# Side-chain edits at a minibinder interface

The target was 2-amino-4-hydroxy-6-hydroxymethyldihydropteridine pyrophosphokinase from Alphaproteobacteria.

Target sequence: MYLNKTYIAVGSNIGDWKINFNQALKHLSKYGIITKLSSTYVSYPYGFKNQKNFFNSVIEFQTNETPYNLLQKIELIEKIMMKNKTIKNGPRRIDLDIIFYNKLNLSEKKLKIPHSQAHLRDFVLMPLIEINPHFIHPVKKRSLINLYKDLDKKYVFKVIKRQIGSLANY

Starting minibinder sequence: MKKLSKEEAKKVFDEAFEKFKKRLEKNGVISEEGIKKAYEEAMKFVDEMLSMGEEEEEQFLRFKVLEALIKYFN

Structure prediction before any mutation:
């Protein structure tokens, strides 16, 4: 049995998002088990103009990795998948972010859990609500639904049906 | 390029609506009036949906259904 329940955001805006997600999830499966997978949400570019639309999903991931070890594994996966480091908030083949790790409130130089921006991003909140609508943000002490309702800006405009096959079979 | 008929669009709409309603109901609360309002609000976008390509129609509709449902859940 895995001891820790985590939520990880998965994003991509370069190449084929489906291939990129599939590869990232295969890598993550070495370190735990994916127990839930949201639909894929399509949103307008955030940050650098002239970027393509972003594709986002959220997974529930159970693991025995500590928060820092999990971060290290995530960073390795992003390197293997050739994350572009020359443009801040620029094009990315894959982006993996720890949103929640159990109910931890962890704020350190290299790692903040809950993710510091998740409660402001509809492309994170909508997939989270889809897979765990009753989760209470351990710092904000509010439901994901109420956090979503408070949003000023919204970027999501389409939801892609969960695919039958490799990605959808978790 | 294939376009959905009105009947096909309604089927896609109803399937998406029921699917997301079930997901949110696991621990969320919505009244019968809230369900009706969410359905009617999302249904207004069917005509806008029919002006798009088939794949974009479904993706846009799924978003509008989910957005409307979340609005009326507590």
């Amino acid at each position: 049995m895995y001891l820790n329940k985590t939520y990880i955001a998965v994003g991509s805006n370069i190449g084929d998002w489906k291939i990129n997600f599939n590869q990232a999830l295969k890598h993550l499966s070495k370190y735990g088990i994916i127990t839930k997978l949201s639909s894929t949400y399509v949103s307008y570019p955030y940050g650098f103009k002239n970027q393509k639309n972003f594709f986002n999903s959220v997974i529930e991931f159970q693991t025995n990795e500590t928060p820092y070890n999990l971060l290290q594994k995530i960073e390795l996966i992003e390197k293997i998948m050739m994350k572009n480091k020359t443009i801040k908030n620029g094009p990315r083949r894959i982006d993996l972010d720890i949103i929640f790790y159990n109910k931890l409130n962890l704020s350190e130089k290299k790692l903040k859990i809950p993710h510091s921006q998740a409660h402001l991003r509809d492309f994170v909140l909508m997939p989270l609500i889809e897979i765990n609508p009753h989760f209470i943000h351990p710092v904000k002490k509010r439901s994901l639904i109420n956090l979503y309702k408070d949003l000023d800006k919204k970027y999501v405009f389409k939801v892609i049906k969960r695919q039958i096959g490799s990605l959808a079979n978790y | 390029m294939k376009k959905l008929s009105k009947e096909e669009a309604k089927k896609v709409f109803d399937e998406a609506f029921e699917k997301f309603k079930k997901r949110l109901e696991k621990n969320g609360v919505i009244s019968e009036e809230g369900i009706k309002k969410a359905y009617e609000e999302a249904m207004k976008f069917v005509d806008e949906m029919l002006s798009m390509g088939e794949e974009e129609e479904e993706q846009f509709l799924r978003f509008k259904v989910l957005e409307a449902l979340i609005k009326y859940f507590n």

All structures and outcomes reported here came from computed predictions of the interface, not from measurement.

## Helix 3 and the C-terminal loop

In round 1, the binder edits Glu56Arg + Arg62Val lowered predicted affinity. Glu56 had formed a salt bridge with target Lys158, and Arg62 had rested against target Val159 and Lys161. The variant could not be placed reliably, so charge repulsion and lost packing were only possible explanations.

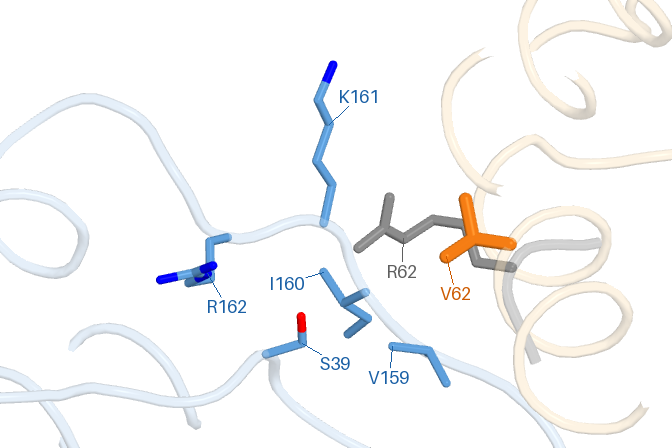
Arg62Val, overlaid on the earlier pose near target Ser39, Val159 and Lys161, with the old side chain gray, the new one orange and target residues blue. In every panel, a dashed line is a polar contact in that particular model; the text goes by what most predictions agree on, which may be fewer bonds.

Round 2 introduced Glu58Trp, which ranked below the starting design. Glu58 had only grazed target Lys161, yet with tryptophan the binder had no dependable placement. So marginal a contact did not explain the loss.

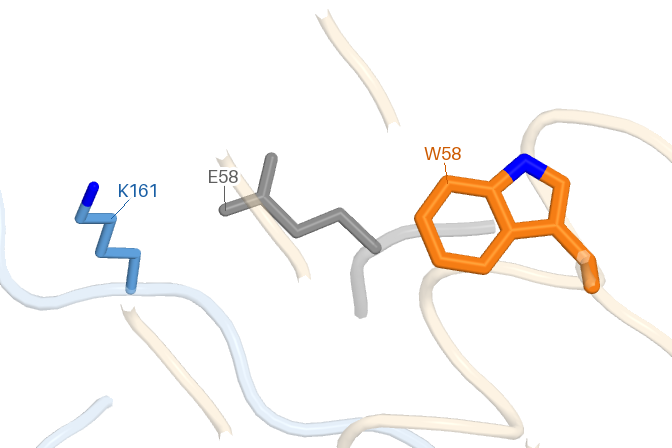
Glu58Trp, overlaid on the earlier pose beside target Lys161.

Glu67Tyr, in round 3, was predicted to be damaging. The glutamate had lain just within reach of target Met126, Tyr148 and Lys154. An aromatic ring might have seemed suited to these neighbours, but the variant's binding mode was uncertain, and the starting design was retained.

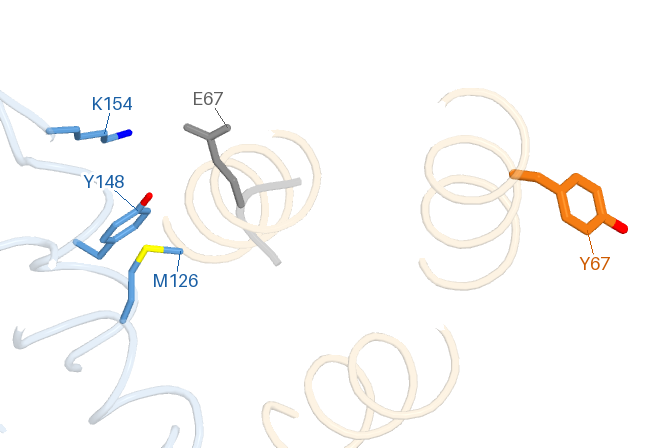
Glu67Tyr, overlaid on the earlier pose near target Met126, Tyr148 and Lys154.

With Phe73Ala in round 4, predicted affinity rose sharply. This loop position kept its backbone hydrogen bond to target Lys149 and gained packing against target Ile145, while binder Val29 settled against target Pro133 and Ile145. Binder Arg23 exchanged its salt bridge with target Glu130 for a hydrogen bond to that residue's backbone, and binder Asn27 and Glu56 lost some contact. The smaller side chain may have let the binder seat more closely against the target helix bearing Ile145. This variant became the best design so far.

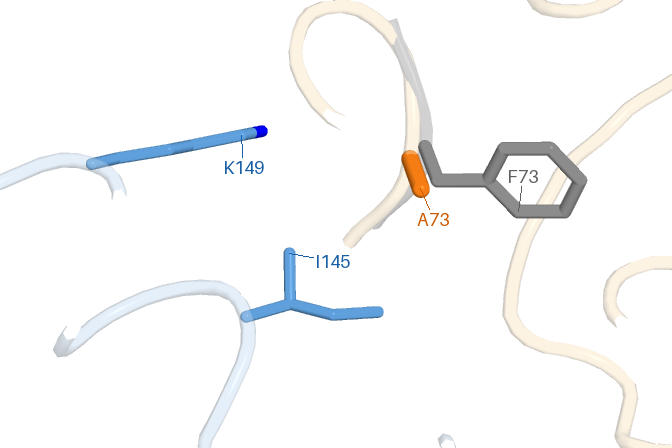
Phe73Ala with target Ile145 and Lys149.

## Helix 1, its adjoining loop and the face of helix 3

Round 5 added Lys19Glu to helix 1, and the variant was predicted to bind worse. Lys19 had sat near the like charge of target Arg162, whereas glutamate brushed target Lys161. Binder Arg23 reverted to its salt bridge, and binder Glu56 replaced Glu57 as the partner of target Lys158. Relieving an apparent repulsion was therefore not enough.

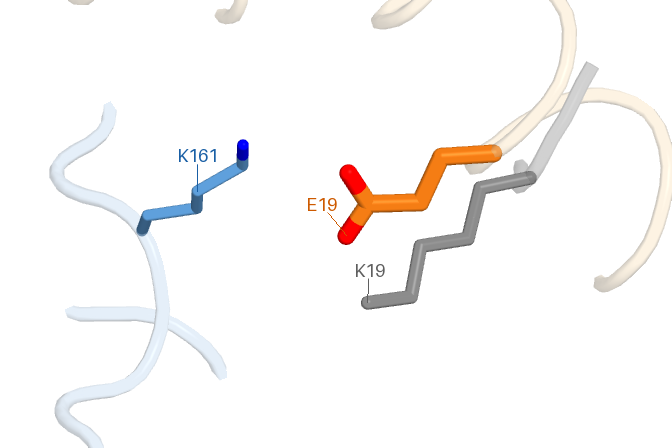
Lys19Glu beside target Lys161.

In round 6, Glu57Trp + Phe63Val ranked far below the best design so far. Tryptophan gave up the salt bridge to target Lys158 and found no lasting partner. Phe63 had spanned target Met126 and the stretch from Val156 to Val159, but valine reached only the strand residues Phe157, Lys158 and Val159. Either loss could have contributed.

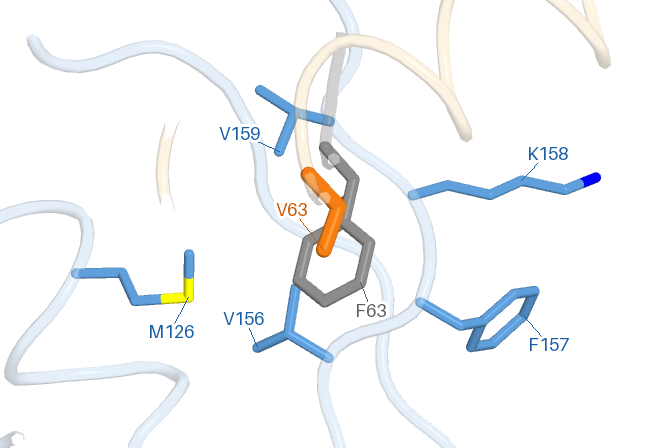
Phe63Val with target Met126 and Val156 through Val159.

Val29Leu + Glu57Leu caused a large fall in predicted affinity in round 7. In the loop after helix 1, Leu29 met target Pro133, His134 and Ile145 as valine had, although binder Leu24 drew away from Pro133. Leu57 could not pair with target Lys158. New polar contacts from binder Asn27 and Glu58 apparently did not compensate.

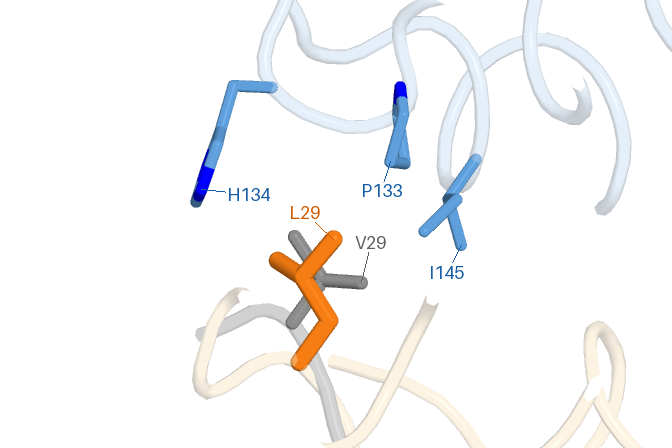
Val29Leu with target Pro133, His134 and Ile145.

Round 8 combined Arg23Val + Ile70Gln, which was expected to hurt severely. Arg23 had bonded to the backbone of target Glu130, and Ile70 had nestled among target Met126, Ile129 and Tyr148. No trustworthy arrangement emerged for the variant. A polar amide plausibly suited that hydrophobic patch poorly, though its effect was not isolated.

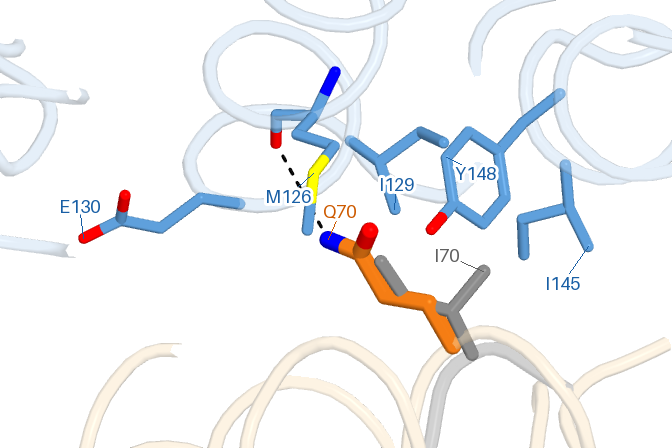
Ile70Gln among target Met126, Ile129, Glu130, Ile145 and Tyr148.

Lys26Glu + Phe63Pro ranked lower in round 9. Neither residue at position 26 engaged the target consistently. Proline, like valine before it, lost target Met126 and Val156, and it may also have strained helix 3. Binder Phe60 gained packing against target Phe157 and Lys158, and binder Glu67 paired with target Lys154, but the salt bridge from binder Glu57 disappeared.

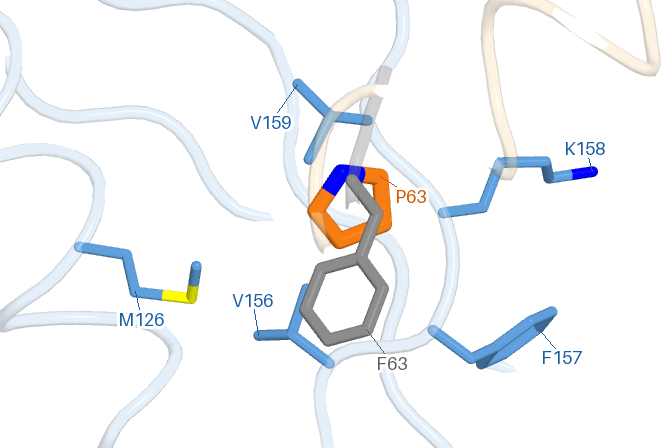
Phe63Pro with target Met126 and Val156 through Val159.

Round 10 tested Arg23His + Glu67Lys, and predicted affinity fell. Histidine preserved the hydrogen bond to the backbone of target Glu130 and added contact with target Pro133. Lys67 skimmed target Tyr148, as glutamate had, along with Met126. These contacts offered no clear reason for the decline.

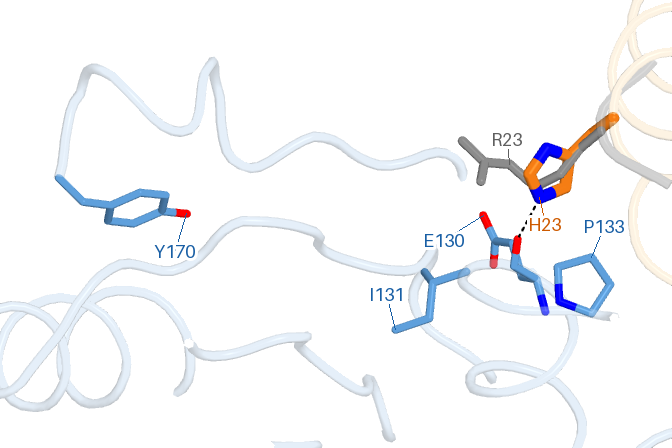
Arg23His with target Glu130, Ile131, Pro133 and Tyr170.

## The C-terminus and the charged contacts

Asn74Val, in round 11, was predicted to bind much worse. The terminal asparagine had made glancing contact with target Ile145 and Lys149, and valine extended this faintly to target Ser143 and Asn146. The salt bridge to target Lys158 passed from binder Glu57 to Glu56. A polar chain end may have been preferable, but the size of the effect was unexplained.

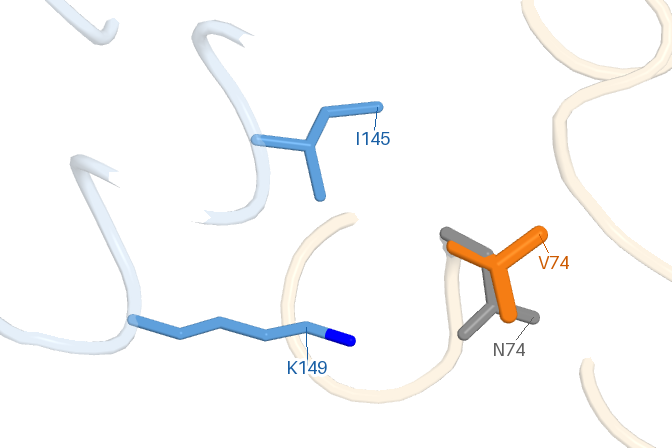
Asn74Val beside target Ile145 and Lys149.

In round 12, Glu57Tyr + Arg62Glu was expected to hurt. Tyrosine lost the pairing with target Lys158. Glu62 removed a like charge near target Lys161 but retained little of arginine's packing against that residue and Val159, and binder Phe20 left target Glu130. Arginine's reach may have mattered more than its charge, although the paired edits left this unresolved.

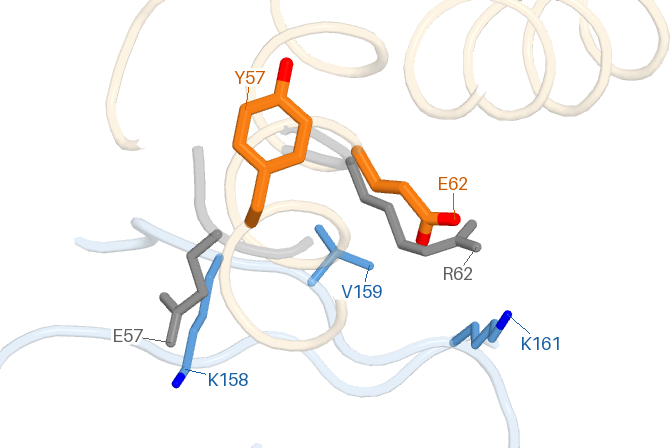
Glu57Tyr + Arg62Glu with target Lys158, Val159 and Lys161.

Round 13 brought together Lys19Glu + Arg23Ile, which was predicted to be advantageous. Isoleucine lay against target Glu130 in place of arginine's hydrogen bond, while Glu19 left the like charge of target Arg162 for that of Glu130. Because Lys19Glu alone had ranked lower, the gain pointed to Arg23Ile, at least alongside Glu19. Its branched hydrocarbon may have fitted the nonpolar stem of the target glutamate. Both edits were carried forward.

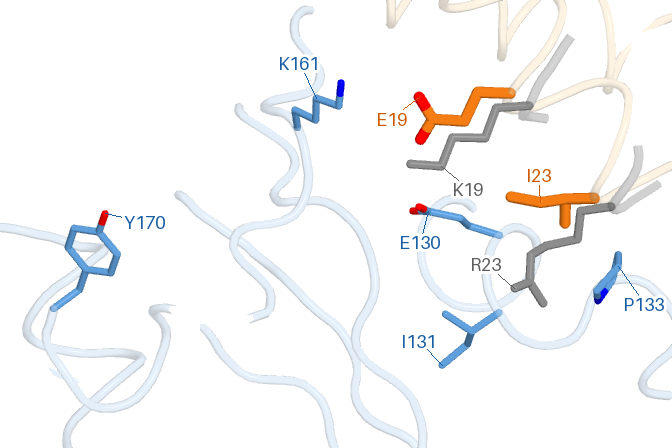
Lys19Glu + Arg23Ile with target Glu130, Pro133 and Lys161 among the surrounding residues.

## The target's Pro133 loop and Val159 strand

Val29Lys + Gln59Asp was predicted to be tolerated in round 14, ranking about level with the best design so far, and was not adopted. Lys29 kept target Ile145 but lost Pro133 and His134, and binder Leu24 also lost Pro133. Asp59 preserved glutamine's contacts with target Lys158, Val159 and Ile160, including the main-chain hydrogen bond to Val159. That bond involved no side-chain atoms, which may explain the tolerance at position 59.

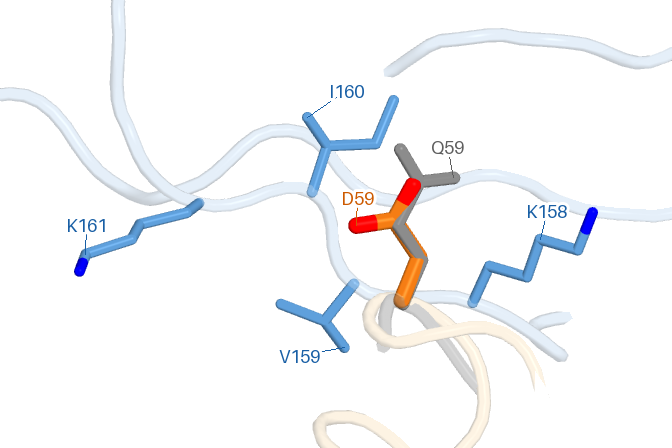
Gln59Asp alongside target Lys158 through Lys161.

In round 15, Asn27Ala + Met49Ser raised predicted affinity. Alanine stayed against target Pro133 but gave up asparagine's packing and hydrogen bond with target His134. Position 49, in helix 2, had no persistent target partner before or after. Binder Arg62 gained a hydrogen bond to target Ser39, and binder Glu56 took over from Glu57 at target Lys158. The binder may have shifted favorably, but neither edit could be credited alone, and both were kept.

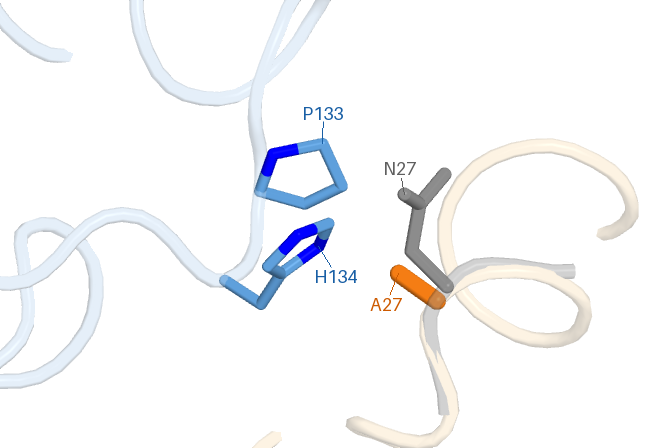
Asn27Ala beside target Pro133 and His134.

## The interface as a whole

The best design overall carried Lys19Glu + Arg23Ile + Asn27Ala + Met49Ser + Phe73Ala. It ranked far above the start, and its interface was predicted with confidence.

Final sequence: MKKLSKEEAKKVFDEAFEEFKKILEKAGVISEEGIKKAYEEAMKFVDESLSMGEEEEEQFLRFKVLEALIKYAN

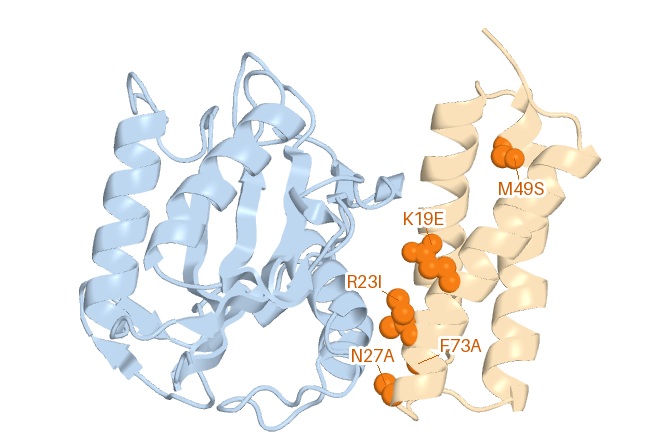
The final complex, with the target pale blue, the binder pale orange and side chains that differ from the start as orange spheres.

The predictions favored a hydrophobic face on binder helix 3: aromatic Phe63 reaching from target Met126 to the Val159 strand, Leu66 against target Tyr41 and Met126, and Ile70 against target Ile129 and Tyr148. Beside it, they favored a long arginine at binder position 62, an acid at 56 or 57 for target Lys158, and a main-chain hydrogen bond from position 59. Near target Glu130, Pro133 and Ile145, the preferred binder surface was nonpolar, comprising Phe20, Ile23, Leu24, Ala27 and Val29, with the clearest evidence supporting a small alanine at 73.

Single binder edits argued against tryptophan at 58, tyrosine at 67, valine at 74 and glutamate at 19 while Arg23 remained. Less directly, because the edits came in pairs, the predictions favored avoiding shorter side chains at 62 and 63, a polar one at 70, and bulky uncharged ones at 57.